Edits to a minibinder against GrpE

The target was protein GrpE from Eubacteriales.

Target sequence: MNRLRGDEVTKEKIQEQSKETLQSAEQAVESESYIDAAEDAKEQQDGNGQSAETDDPVELKRRLADKSAESEEYYNRMVRLQADYDNLRRRSRLEREELLKYGSEQLIKAILPVLDNFERALASAGDGGEKFVSGVEMIHRQLKDVLNNEGVSPIPAVEEPFDPNLHDAVMQVEDSGKEENTIVEELRKGYFFKGKVIRPSMVKVAKS

Starting binder sequence: SNQEKLGAEVMDLLLEALKKLLKYHEENDDGSEEAKERIAYLREKVAEFEKARAEMDISLEVLQELGNVVVEAIKQV

Backbone model:
């Protein structure tokens, strides 16, 4: 606005440091229309012999174009910085999620043999001590349920087609009555964790 | 006898799981008061159930309590 003494340097530094905003979207459009007006500034220097430099319509138009271009530059810089910040936030969040997933995965892998041995112990107990065995079976079910809620689920195996990404075929069985490559027996349970195979099932497959 | 064998084996397995869970929570301690209280609680429970195991204090009630501690520790992962 007007004829500013030395304070324009301070305003430029402030505007250069900050790009505002939704208000600036309309100013950015105006700034493009005033870019050609900045080239008229050379014409103004011929008229400075008198006074009224600050009232000169040509000089005021040039100053407006300069400030509009500067404002547009700050706005574009602000938009770029906002996009960069959003991308950095997204990337940082994904990296943190992967680090947490890795730590949990190692824990879950370490627990799976405990779960296997729990199941083996129950199978060996038979039906002795009905209430006691039933109580232990409930504890086992609670463990499976909480692991399932945390993203641990068994890989389907018996009666499924063999899939080398899910299953590890350690034996073949002849005369099973099943189609070739059908899983006939699960020797050790495999598990998913949060959509990833953390342990393949060990299986017997039909040969023919 | 089969009941005693099952009880001891299950207690040993639950303690093994609880110790692995304690180690996980110690390694993932974010310094919050909640994390500190969780670790202190789990250390106390490991010590409590190790003592019960050494004294052969193995009942369905003890096993159920230990199982609940393991389940809660898993939920906190």

All structures and binding effects described here were predicted by a model, and none was measured experimentally.

The first candidate carried Y24S, replacing a tyrosine in the binder's first helix that lay against target G103 and L107. Predicted affinity fell, and the starting sequence remained the working design. The variant could not be placed reliably on the target, perhaps because serine was too small to cover the surface beneath the ring.

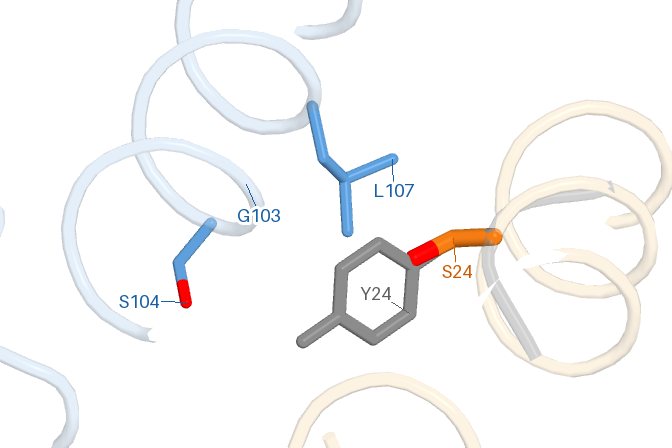
Y24S laid onto the earlier pose near target G103, S104 and L107, with the old side chain gray, the new one orange and target residues blue. Each close-up shows one of several predicted models, with close polar atoms joined by dashes; the description keeps to bonds found in a majority of the models.

The next candidate combined L6F/H25F/E44K. In helix 1, L6 had touched target A121, A125, F132 and V136, while H25 and the helix 2 residue E44 had no lasting target contacts. Predicted affinity rose, and all three edits entered the working design. F6 kept the leucine's partners and added L122 and V133, whereas F25 and K44 stayed off the interface. Fuller occupation of this hydrophobic patch was a plausible reason, although L6F was not tested alone.

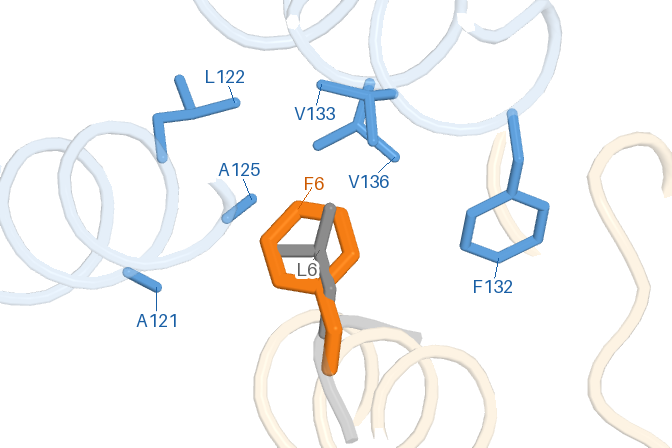
L6F among target A121, L122, A125, F132, V133 and V136.

L60F altered a helix 3 leucine that rested on target F132 and G135. It was predicted to destabilize the complex greatly and was dropped. No dependable binding arrangement emerged. Glycine lets a neighboring helix approach closely, so the ring may have lacked room.

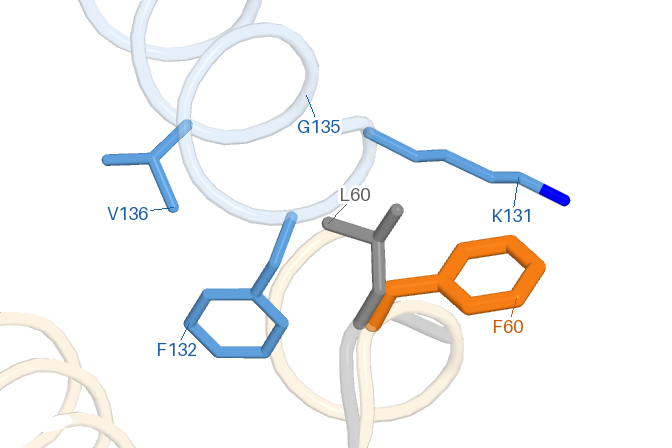
L60F laid onto the earlier pose near target F132 and G135.

L60M put methionine at the same leucine, opposite target F132 and G135. This too was expected to hurt badly, and leucine stayed. The binder's placement was again uncertain. Methionine resembles leucine in volume, so its longer reach was a possible, unconfirmed cause.

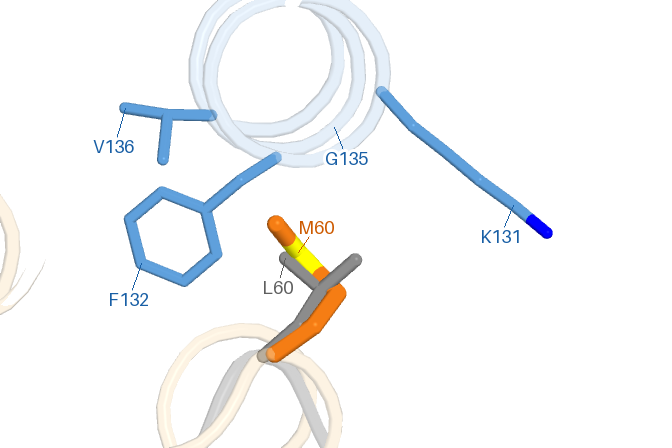
L60M beside target K131, F132, G135 and V136.

K20V replaced a helix 1 lysine that contacted target A110. Predicted affinity rose sharply, and the edit was carried forward. The valine only grazed target L107, A110 and I111, and binder Y24 lost a packing contact with target S104. New packing thus hardly explained the gain, which may have come from removing a charge beside a nonpolar surface.

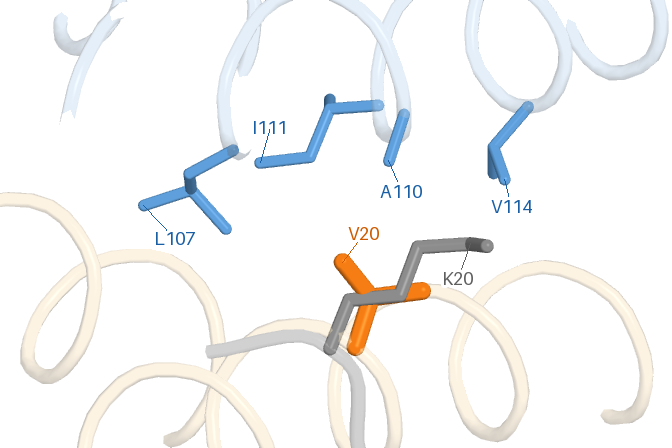
K20V facing target L107, A110, I111 and V114.

F6R changed the phenylalanine lodged among target A121, L122, A125, F132, V133 and V136. The edit was predicted to destabilize the complex severely, so F6 was retained. The model gave no trustworthy pose, probably because this hydrophobic patch could not compensate for burying a charge.

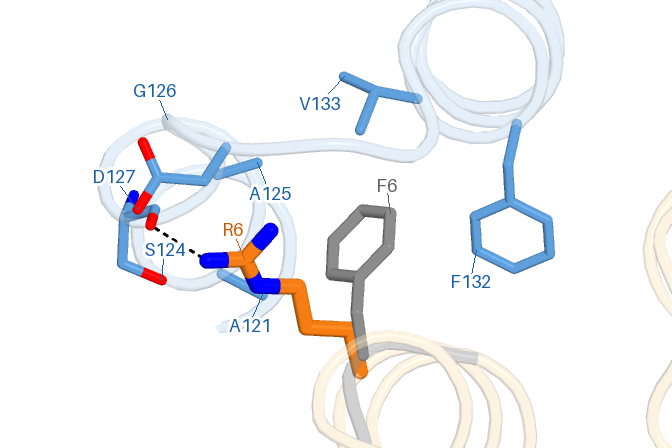
F6R near target A121, A125, F132 and V133.

In L13D/Q64E/V77I, the original L13 of helix 1 had covered target V114, N117 and F118, Q64 of helix 3 had met I139, and the terminal V77 had met L107. Predicted affinity fell steeply, and the set was discarded. D13 reached only N117, while E64 and I77 kept their predecessors' partners. Binder E9 also lost target A121. Trading leucine's nonpolar coverage for a short, charged side chain was the likeliest cause, though the edits were not separated.

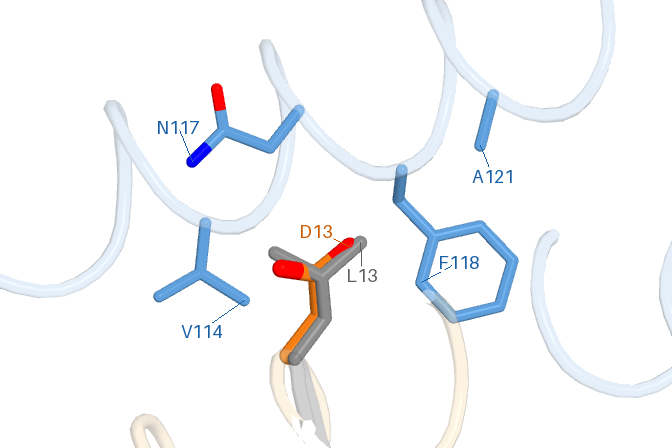
L13D beside target V114, N117, F118 and A121.

L63Y replaced a helix 3 leucine that leaned on target F132. It was expected to hurt considerably and was not kept. The binder adopted a different pose, with Y63 against target L107, suggesting that the larger, partly polar ring fitted poorly in the original arrangement.

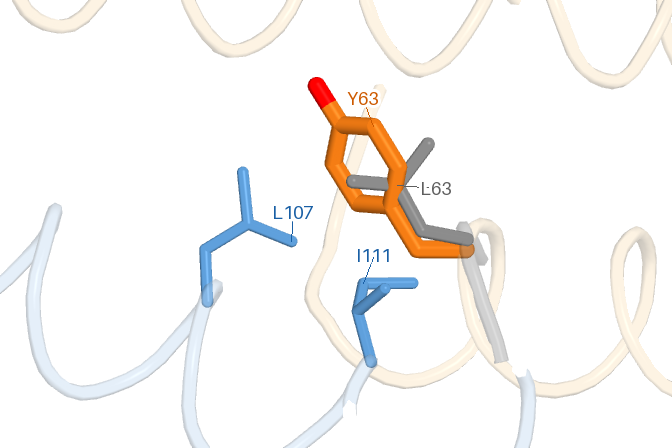
L63Y near target L107 and I111, with the old binder laid onto the new pose.

Another candidate carried Q3M/N68S/V77Y. Near the start of helix 1, Q3 had contacted target F132; N68 in helix 3 had brushed Q142, and V77 had touched L107. A large fall in predicted affinity left the working design unchanged. With no reliable pose to inspect, the loss could not be traced to one edit, although tyrosine may have crowded the binder's end.

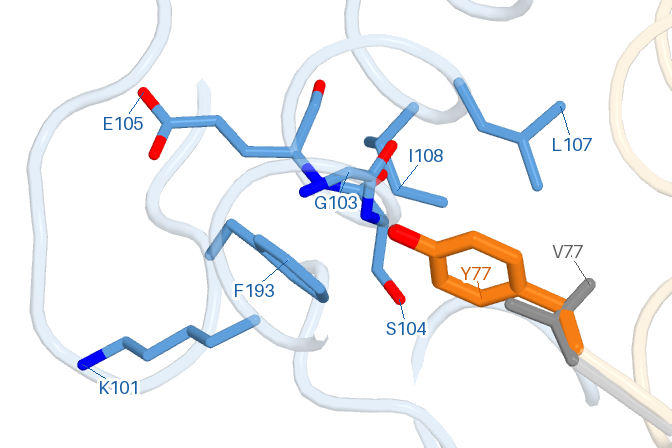
V77Y laid onto the earlier pose near target G103, S104, L107 and I108.

G7I/L14W/V71A edited both contacting helices. G7 had only skimmed target F132, L14 had rested on F118 and I139, and V71 in helix 3 had met Q142, L143 and V146. The combination was predicted to be strongly destabilizing and was set aside. The binder shifted, bringing I7 to target L107, W14 to V114 and L143, and A71 to N117. Added bulk on helix 1 and reduced packing on helix 3 could each have contributed.

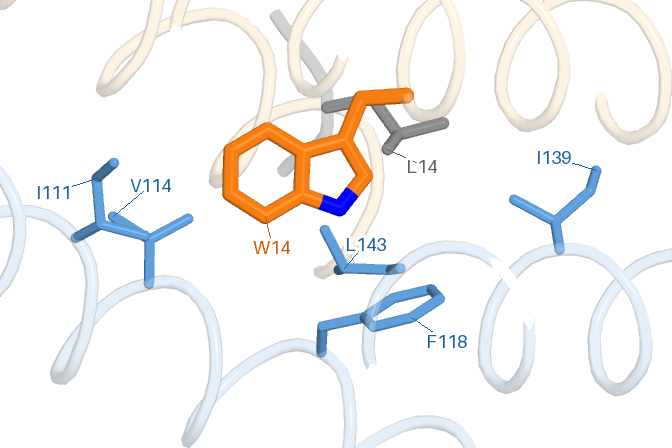
L14W among target I111, V114, F118, I139 and L143.

E9Q removed the charge from a helix 1 glutamate that touched target A121. Predicted affinity fell markedly, and E9 was kept. Glutamine still touched A121, so the contacts did not account for the result. A lost attraction to nearby target R120 was conceivable, but no salt bridge had been identified.

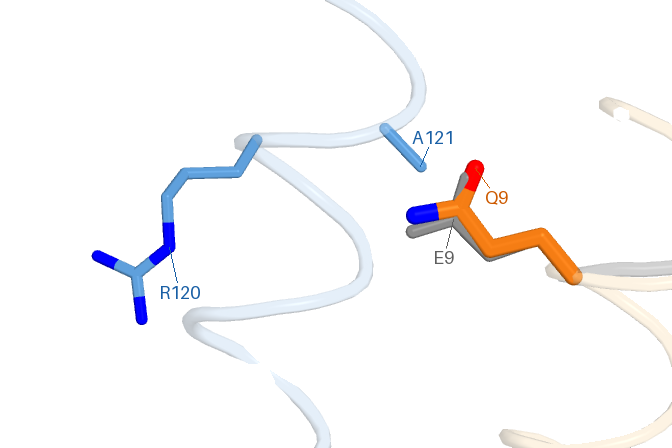
E9Q beside target R120 and A121.

M56G changed a methionine in the loop before helix 3 that made no consistent contact with the target. The edit was expected to help and joined the working design. G56 also stayed clear of the target, while binder Y24 regained contact with target G103. The effect was presumably indirect, with glycine perhaps easing the turn between helices.

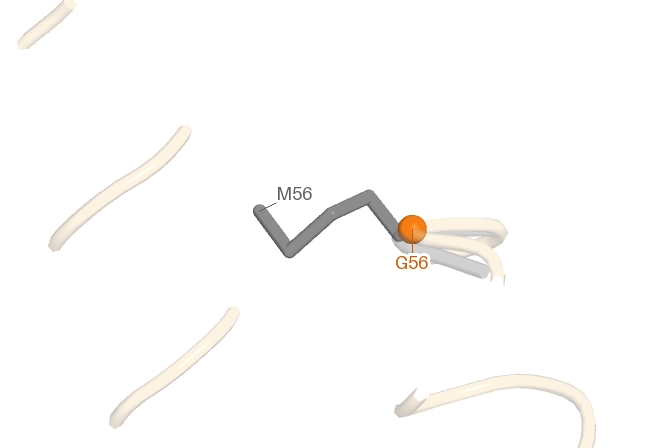
M56G, with no target residue close enough to be drawn.

L13Y/L14I/V71M replaced the residues lying on target V114, N117 and F118 (L13), F118 and I139 (L14), and Q142, L143 and V146 (V71). Predicted affinity was essentially unchanged, and the edits were not adopted. Y13 kept N117 and hydrogen-bonded to target R120, I14 kept only F118, and M71 kept all of valine's partners. Binder Q64 gained a hydrogen bond to target Q142, while binder V70 lost target L143. The new polar bonds may have offset the lost packing.

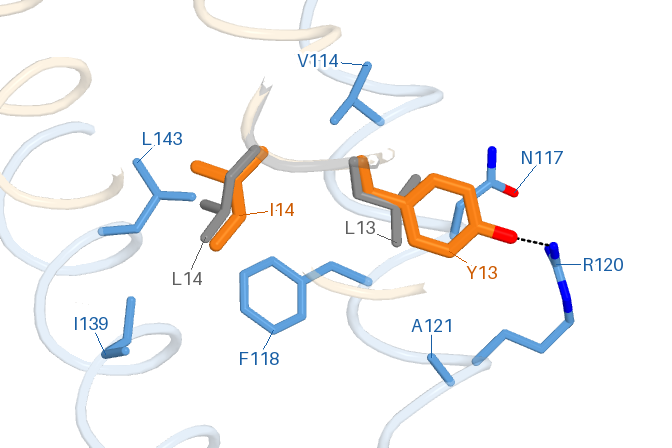
L13Y and L14I near target V114, N117, F118, R120 and I139.

L60E introduced a charge at the leucine on target F132 and G135. It was expected neither to help nor to hurt, and L60 remained. Glutamate touched F132 alone. Hydrophobicity therefore seemed dispensable here; the carboxylate might have turned toward solvent, an option less favorable for phenylalanine or methionine.

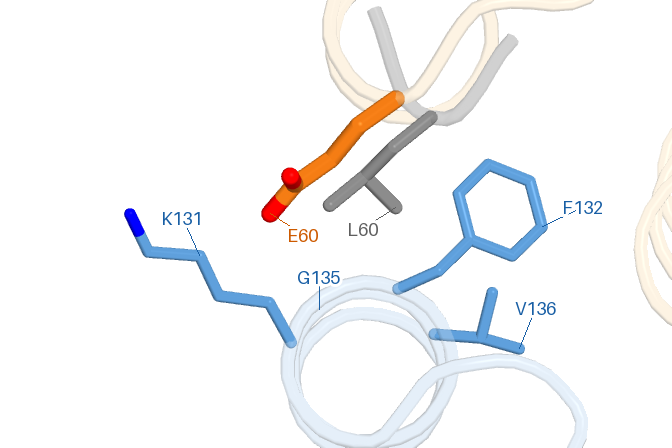
L60E beside target K131, F132, G135 and V136.

In L14M/L60I/V71M, L14 had contacted target F118 and I139, L60 had contacted F132 and G135, and V71 had contacted Q142, L143 and V146. The predicted stability of the complex barely moved, so the working design stood. M14 retained only F118, I60 added V136, and M71 preserved the valine's contacts. Binder Q64 again hydrogen-bonded to target Q142, but binder V20 and V70 lost target A110 and L143, respectively. Gains and losses apparently balanced, with compact isoleucine tolerated in this combination.

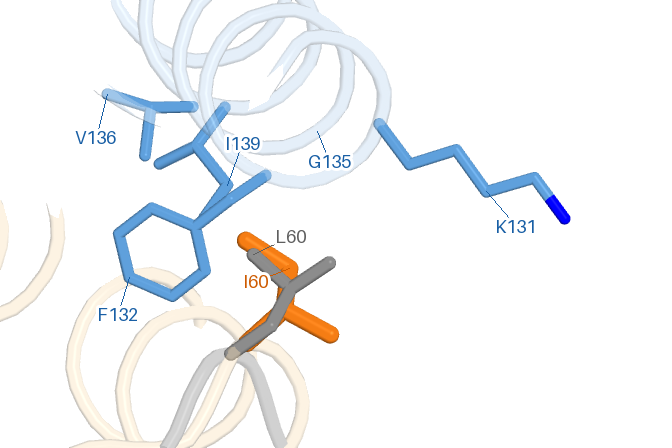
L60I near target F132, G135, V136 and I139.

E16K reversed the charge of a helix 1 residue lying against target V114. Predicted affinity held about level, and the edit was not taken up. Lysine touched the same valine, suggesting that the contact relied on the side chain's hydrocarbon stem, whichever charge it ended in.

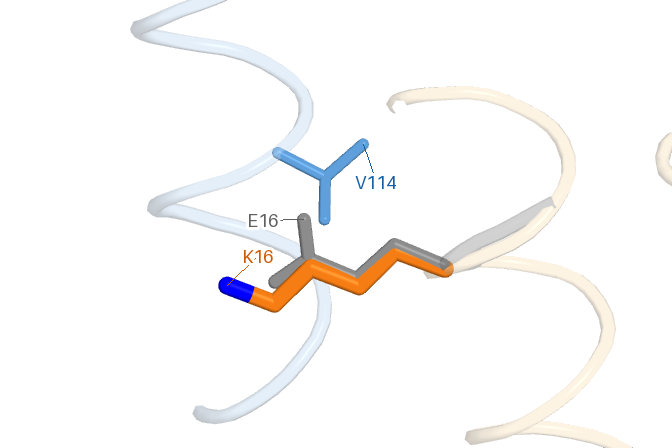
E16K against target V114.

V10L/L14D/Q64E changed V10 of helix 1, which sat on target F118 and V136, along with L14 on F118 and I139, and Q64 on I139. The set was expected to hurt greatly and was rejected. The binder's position could not be established. Aspartate facing two hydrophobic residues was a likely liability, but crowding by L10 or the charge on E64 could not be excluded.

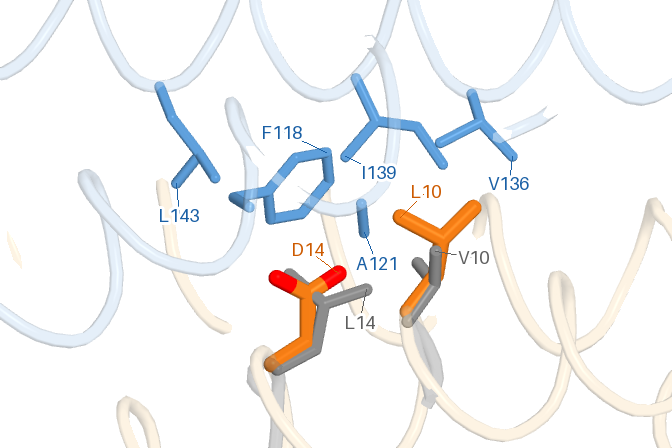
V10L and L14D laid onto the earlier pose near target F118, V136 and I139.

The best design overall carried L6F/K20V/H25F/E44K/M56G. Its predicted affinity was far above that of the start, and its interface was modelled with confidence.

Final binder sequence: SNQEKFGAEVMDLLLEALKVLLKYFEENDDGSEEAKERIAYLRKKVAEFEKARAEGDISLEVLQELGNVVVEAIKQV

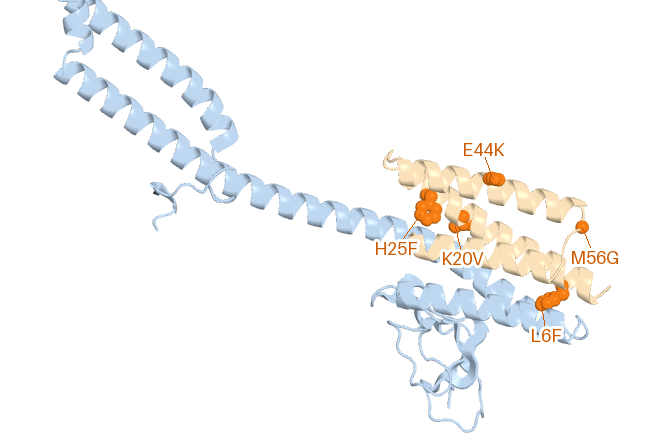
The whole final complex, with the target pale blue, the binder pale orange and side chains that differ from the start as orange spheres.

Overall, the predictions favored a largely nonpolar face formed by binder helices 1 and 3. Helix 1 did best with phenylalanine at position 6, in the patch around target F132, and with aliphatic residues at 10, 13 and 14 around target F118. It also favored valine over lysine at 20, glutamate over glutamine at 9, and tyrosine at 24, which in the final model lay on target G103 and L107 and hydrogen-bonded to S104. Position 16 accepted either charge. Binder L21 and V77 covered target L107, while helix 3 set L60 and L63 against target F132 and V70, V71 and I74 along the L143, V146 and L147 surface. Glycine was preferred to methionine at loop position 56.

The predictions argued against arginine at 6, serine at 24, phenylalanine or methionine at 60, and tyrosine at 63. Acidic residues at 13, 14 and 64, and added bulk at 7 or tryptophan at 14, also appeared unfavorable, although these were examined only alongside other edits.